Scientist: The target is the ribosomal protein S18 acetylase RimI from Allokutzneria: MDIRRAGPDDWEQYRDIRLAALAEAPYAFGSTLAREQPFTETQWRDRLSRGATFLGYLSGTACALASGTSSHELVSVWAAPSARGTGLAAAVVEAVLAWAAPSPMTMWVAEDNTAAIRFYVRLGFSFTGDRAPLPSDPSRHELSMRRSPPASS

The starting nanobody, numbered sequentially along its chain, is: EVQLQASGGGFVQPGGSLRLSCAASGSLDDVANIGWFRQAPGKEREFVSAINVDDGSKSYYADSVKGRFTISRDNSKNTVYLQMNSLRAEDTATYYCAPIFYSRGGRLYGYWGQGTQVTVSS

Co-folded model of the target and the binder:
Amino acid sequence: MDIRRAGPDDWEQYRDIRLAALAEAPYAFGSTLAREQPFTETQWRDRLSRGATFLGYLSGTACALASGTSSHELVSVWAAPSARGTGLAAAVVEAVLAWAAPSPMTMWVAEDNTAAIRFYVRLGFSFTGDRAPLPSDPSRHELSMRRSPPASS
Amino acid sequence: EVQLQASGGGFVQPGGSLRLSCAASGSLDDVANIGWFRQAPGKEREFVSAINVDDGSKSYYADSVKGRFTISRDNSKNTVYLQMNSLRAEDTATYYCAPIFYSRGGRLYGYWGQGTQVTVSS
């Protein structure tokens, strides 16, 4: 498996995997397929010029992604069903964590997404106590989690 | 940047009605919904209702208010209303309107502004 940081020139690959994520797991995201499907090349390039986005590959095919914002928020985490159980999802998230080091990382996860919560706990995230409406369905909530950097030795 | 201003609170007897207004100005480009939230003394702020900015036919309600409250938006899309019917003592709270952004960050819940007080008592 291979992990690469995506730049603006990778926008078509990024768009394709981002839209696939929104289509496959709509309940896991604040945004929606309908909102992002009409985005222009300029909008996709601009998103990739901010923070850091990493793509994970199996046999040359991008099938996982994760991003960190300039405020050190972990966003856009997804792995295709074919990549689940391979460690690729963890690898893209760890690339974001390494990019942000030594800063703490925050993120939000849908409160009813038990599998994702377990995944983030294994990566060292814990709940902060903050709670918010999910933008794609405000009757549901998302929970804030934070990972403190490893202790320096 | 979106600016939201809540108004219309007051004192009402149980079983009565009130209509809250949330006037919006500024950009709605990243706003998914305009939502109503409430906070009673000693309790955490809770979701009440929301209406989708792009498709005003999509609305959302907390279970505790379904069938009694109706959210709507005017034709100009500048003002969101919360019609509150069959009010109960447990609806007593400060009501806030706030944007629910597609994007996320620490600033999402720092924008609560001033609320409007609703008091339901006989």

All structures and changes in binding here are computed, and none is confirmed by measurement.

What happens when the binder's Tyr102, in CDR3, goes to Asn?

Colleague: Computed binding goes down. Tyr102 rests against Arg35 in a target helix, and with Asn the binder has no reliable placement. The short amide probably cannot replace the ring's broad surface.

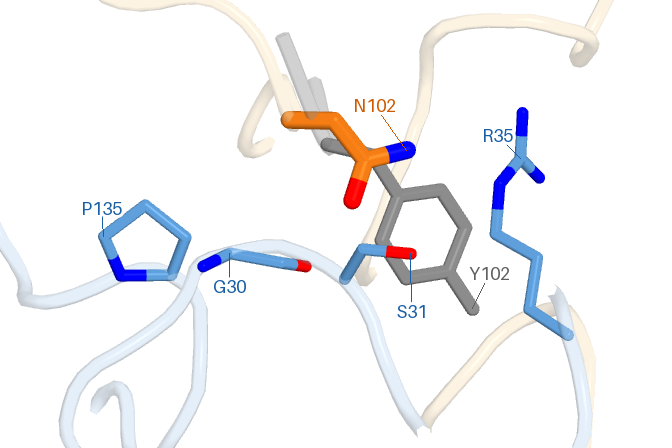
Tyr102 to Asn, with the old side chain gray, the new one orange and target residues Gly30, Ser31, Arg35 and Pro135 blue. The close-ups each come from a single predicted structure, whose polar contacts are dashed; the text counts only contacts that most of the models share.

Scientist: And Tyr102 to Glu?

Colleague: That also comes out behind the starting design in the prediction. Glu could in principle pair with the target's Arg35, but no dependable pose emerges. Opposite charge alone seems a poor substitute for the ring.

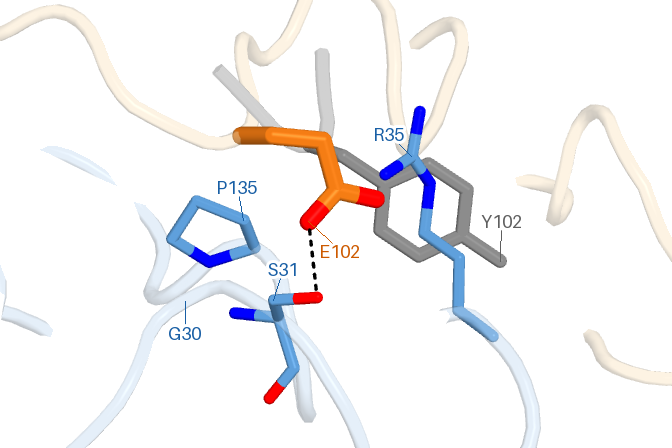
Tyr102 to Glu, with target Ser31 and Arg35.

Scientist: What about Tyr109 to Ser, later in CDR3?

Colleague: It comes out ahead in the prediction and becomes the template, the design that further mutations build on and are compared with. Tyr109 lay against the target's Ala132. Ser makes no lasting contact, but the binder's Leu108 now meets the target's Pro133, so removing the ring may let the loop settle differently.

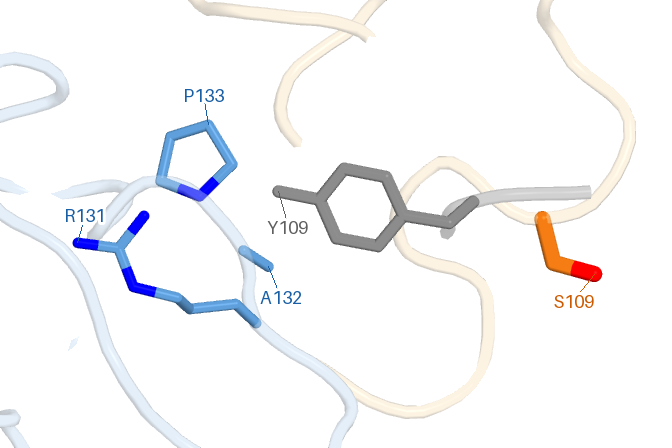
Tyr109 to Ser, with target Arg131, Ala132 and Pro133.

Scientist: On that template, how does Tyr102 to Leu fare?

Colleague: Computed binding drops. Here Tyr102 lies against both Ser31 and Arg35 of the target, while the Leu design's position is uncertain. Being hydrophobic is apparently not enough.

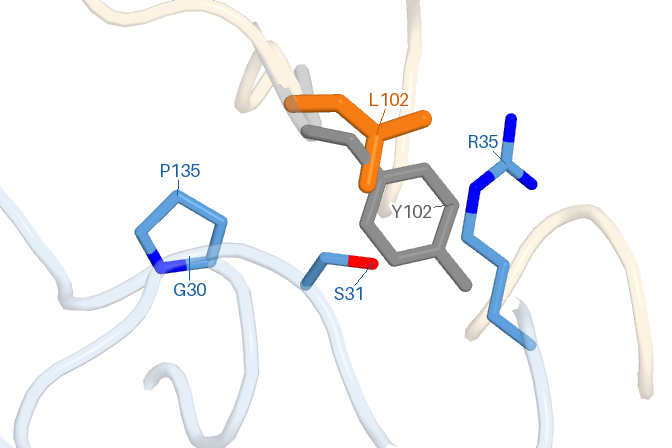
Tyr102 to Leu, with target Ser31 and Arg35.

Scientist: What does Ala50 to Val do in CDR2?

Colleague: It falls far behind in the prediction. Ala50 sits against Pro138 in a target loop, and Val yields no trustworthy pose. Its two extra methyl groups may crowd a close fit.

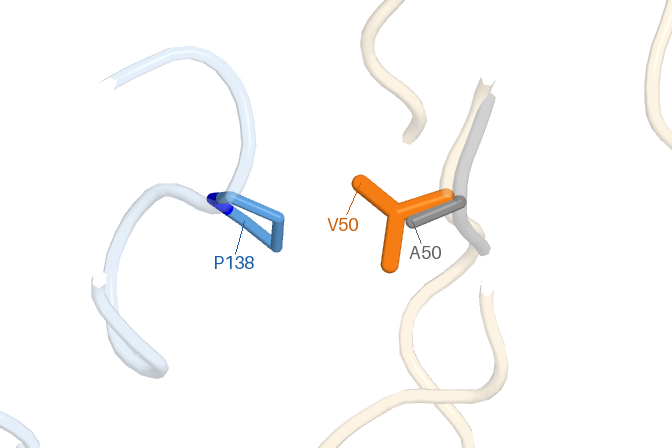
Ala50 to Val, with the variant laid onto the earlier design's pose beside target Pro138.

Scientist: Suppose Asp54 to Glu in CDR2 comes with Arg104 to Gly and Gly105 to Ser in CDR3?

Colleague: Computed binding goes down. Arg104 lay against the target's Glu73 and Trp108, hydrogen-bonded to the Trp108 backbone and formed a salt bridge with Glu142. Gly only grazes Glu73. Binder positions 54 and 105 had no steady contacts and gain little: Glu54 brushes the target's Arg35, and Ser105 its Trp108, Pro135 and Glu142. Losing the Arg contacts is a plausible cause, though the three mutations aren't separated.

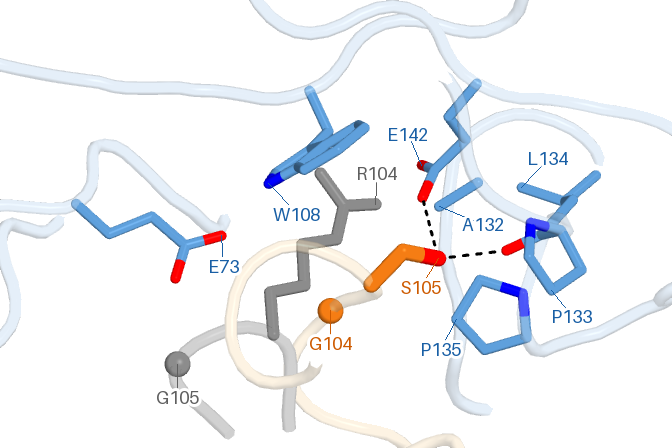
Arg104 to Gly and Gly105 to Ser, with target Glu73, Trp108, Pro135 and Glu142.

Scientist: How about Asn33 to Ile, in CDR1?

Colleague: The prediction puts it far behind the template. Asn33 hydrogen-bonds to the backbone of the target's Pro135 and touches Pro138, whereas the Ile design cannot be placed reliably. Ile's side chain has no hydrogen-bond donor, which may be the problem.

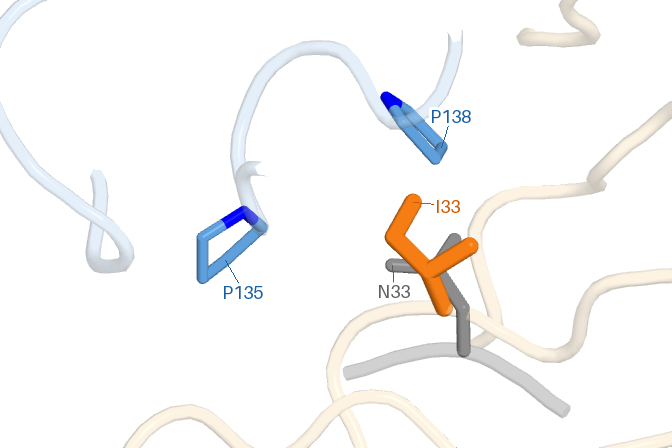
Asn33 to Ile, with target Pro135 and Pro138.

Scientist: And Tyr102 to Gln?

Colleague: Computed binding goes down, and the pose is unresolved. Like Asn, Glu and Leu, Gln lacks the flat ring that seems to suit the target's surface at Ser31 and Arg35.

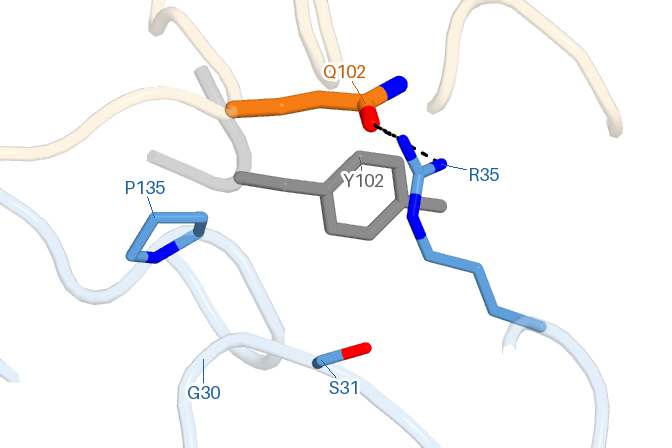
Tyr102 to Gln, with target Ser31 and Arg35.

Scientist: What about Ile100 to Thr, Tyr102 to Phe and Arg107 to Ser together in CDR3?

Colleague: That design comes out far behind in the prediction, without a clear pose. In the template, Ile100 covers the target's Pro133, Pro135 and Pro138, Tyr102 meets its Ser31 and Arg35, and Arg107 pairs with its Glu142. Hydrophobic surface, the ring's hydroxyl and a charge all go at once, so no single mutation can be blamed.

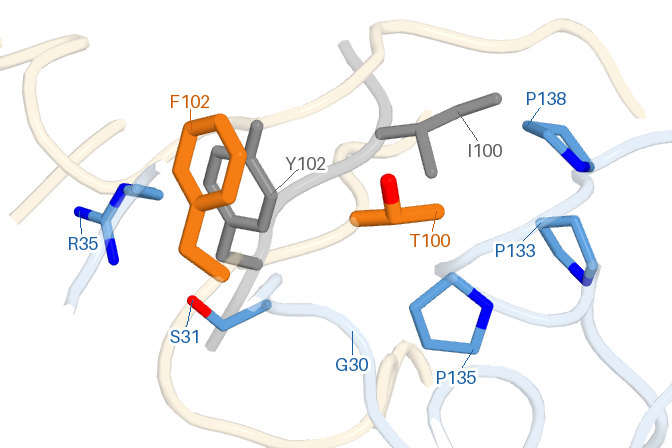
Tyr102 to Phe and Ile100 to Thr, with target Ser31, Arg35, Pro133, Pro135 and Pro138.

Scientist: What does Asn33 to Lys do?

Colleague: Computed binding goes up, and Lys33 joins Ser109 in the template. Lys keeps the hydrogen bond to the target's Pro135 backbone and the contact with Pro138, consistent with a need for a donor here. Elsewhere, binder Tyr102 gains a backbone-to-backbone hydrogen bond with target Ser31, and binder Arg104 bonds to the backbone of target Ala28, while binder Ile100 loses target Pro133. The benefit may come from this rearrangement of CDR3.

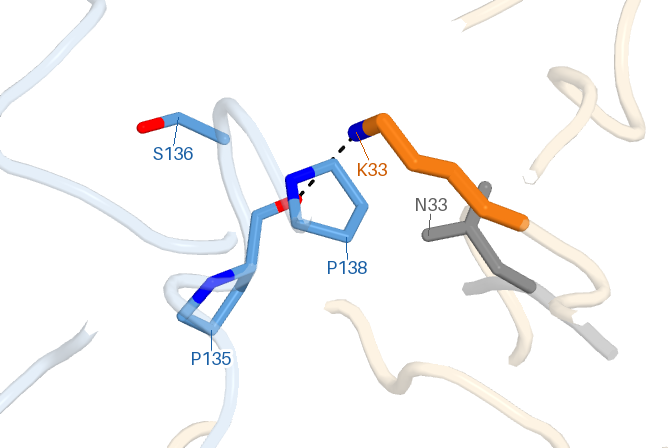
Asn33 to Lys, with target Pro135, Ser136 and Pro138.

Scientist: And Arg104 to Ile?

Colleague: Computed binding falls sharply. Arg104 links the target's Ala28 backbone and Glu142 through a hydrogen bond and a salt bridge. An Ile side chain can make neither, which may be why no convincing pose appears.

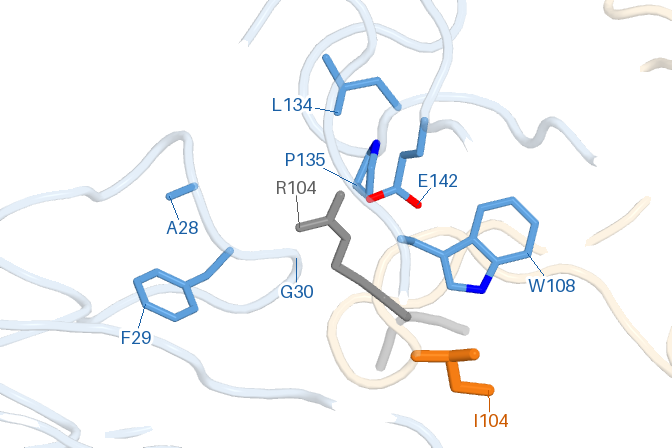
Arg104 to Ile, with target Ala28, Trp108 and Glu142.

Scientist: How do Lys33 to Asn, Gly56 to Asp in CDR2 and Gly106 to Tyr in CDR3 fare together?

Colleague: They come out behind in the prediction. Asn33 makes the same contacts as Lys, and binder positions 56 and 106 have no steady partner before or after. Binder Ile100 regains target Pro133, while binder Tyr102 loses its backbone bond to target Ser31. That fits undoing the Lys33 gain, although the other two mutations may contribute.

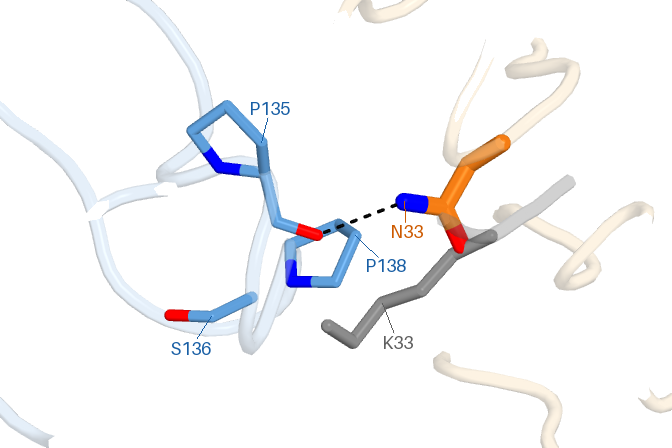
Lys33 to Asn, with target Pro135, Ser136 and Pro138.

Scientist: What about Arg104 to Tyr?

Colleague: It lands far behind the template in the prediction, with no reliable placement. Tyr is large and can hydrogen-bond, but it cannot replace the salt bridge to the target's Glu142. Taken with Ile, this suggests that bulk alone doesn't serve here.

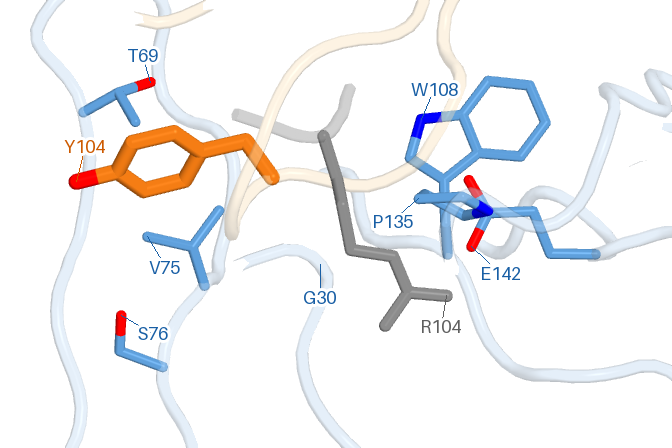
Arg104 to Tyr, with target Val75, Ser76, Trp108 and Glu142.

Scientist: And Arg104 to Glu with Gly105 to Ser and Gly106 to Lys?

Colleague: Computed binding goes up by a large margin, and all three enter the template. Position 104 changes partners. In place of the target's Ala28 and Glu142, Glu forms a salt bridge with Arg18, rests on Val75 and hydrogen-bonds to both the backbone and side chain of Ser76. So either charge seems able to find a partner from here.

Binder Ser105 brushes target Thr69 and Glu73, where Gly brushed only Glu73. Position 106 still has no steady contact, and binder Ala50 loses target Pro138. The Glu104 network is a likely explanation, but no design tests that mutation alone.

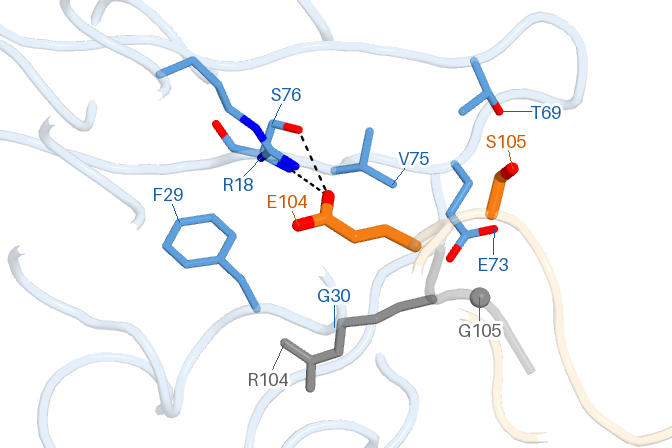
Arg104 to Glu and Gly105 to Ser, with target Arg18, Thr69, Glu73, Val75 and Ser76.

Scientist: What happens with Arg107 to Lys?

Colleague: The design comes out behind in the prediction. Arg107 lies against the target's Trp108 and forms salt bridges with both Glu73 and Glu142. Lys keeps Trp108 and Glu142 but loses Glu73. Arg's broad guanidinium group probably spans the two acids better than a single amine.

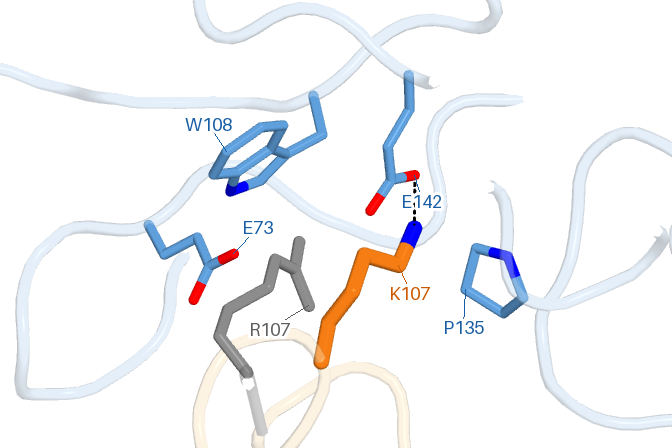
Arg107 to Lys, with target Glu73, Trp108 and Glu142.

Scientist: How about Phe101 to Met, in CDR3?

Colleague: Computed binding goes down. Phe101 only skims the target's Gly30 and Pro135, and Met skims just Pro135. Such faint contacts don't explain the result.

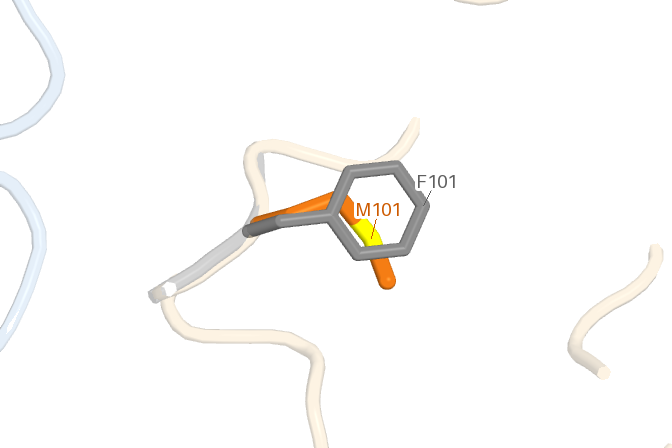
Phe101 to Met, with no target residue close enough to draw.

Scientist: And Gly56 to Ser?

Colleague: Computed binding is about level, so the template keeps Gly. Neither residue holds a contact with the target.

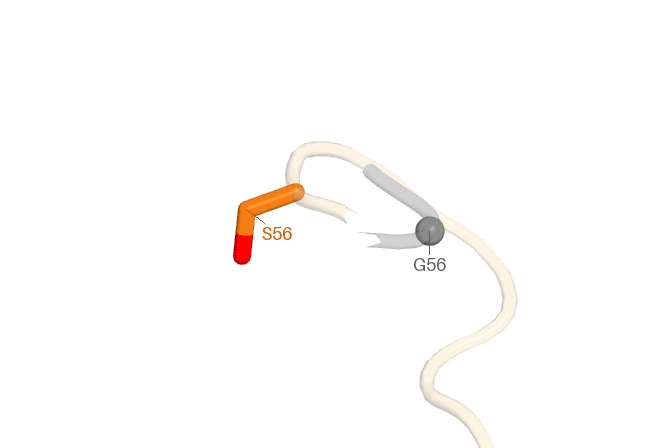
Gly56 to Ser, with the old binder laid onto the new pose and no target residue close enough to draw.

Scientist: Which design is best overall?

Colleague: The one carrying Asn33 to Lys, Arg104 to Glu, Gly105 to Ser, Gly106 to Lys and Tyr109 to Ser. It comes out far ahead of the start in the prediction, with a confidently modelled interface: EVQLQASGGGFVQPGGSLRLSCAASGSLDDVAKIGWFRQAPGKEREFVSAINVDDGSKSYYADSVKGRFTISRDNSKNTVYLQMNSLRAEDTATYYCAPIFYSESKRLSGYWGQGTQVTVSS

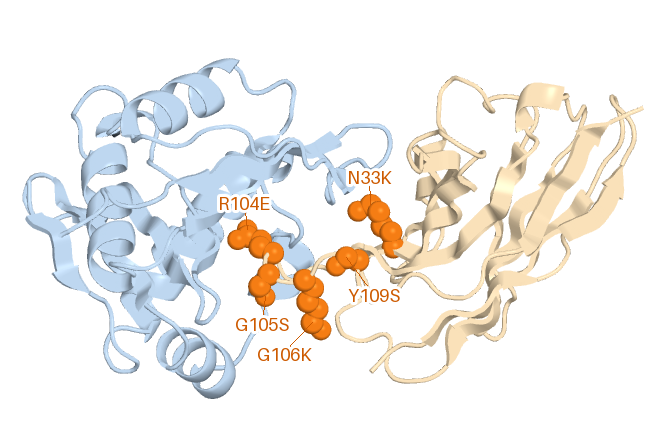
The final complex, with the target pale blue, the binder pale orange and side chains that differ from the start as orange spheres.

Scientist: So what does this target want from a binder?

Colleague: The predictions favor covering three patches. Along the target's proline-rich stretch from Pro133 to Ser139, the binder supplies hydrophobic surface through Ile100 and the framework's Phe37, Phe47 and Tyr60, though those three aromatics are never varied. Binder position 33 does best with a hydrogen-bond donor, Lys ahead of Asn.

At the target's Ser31 and Arg35, the favored residue is Tyr102, while the binder's Asp30 adds a salt bridge to Arg35 and Asp29 a backbone hydrogen bond.

At the charged patch, the best design uses Glu104, accompanied by Ser105 and Lys106, to reach the target's Arg18 and Ser76, and Arg107 to span its Glu73 and Glu142.

The predictions also favor Ser over Tyr at binder position 109, and keeping Ala50 and Phe101. They argue against Val at 50, Ile at 33, Ile or Tyr at 104, Lys at 107, and giving up the ring at 102.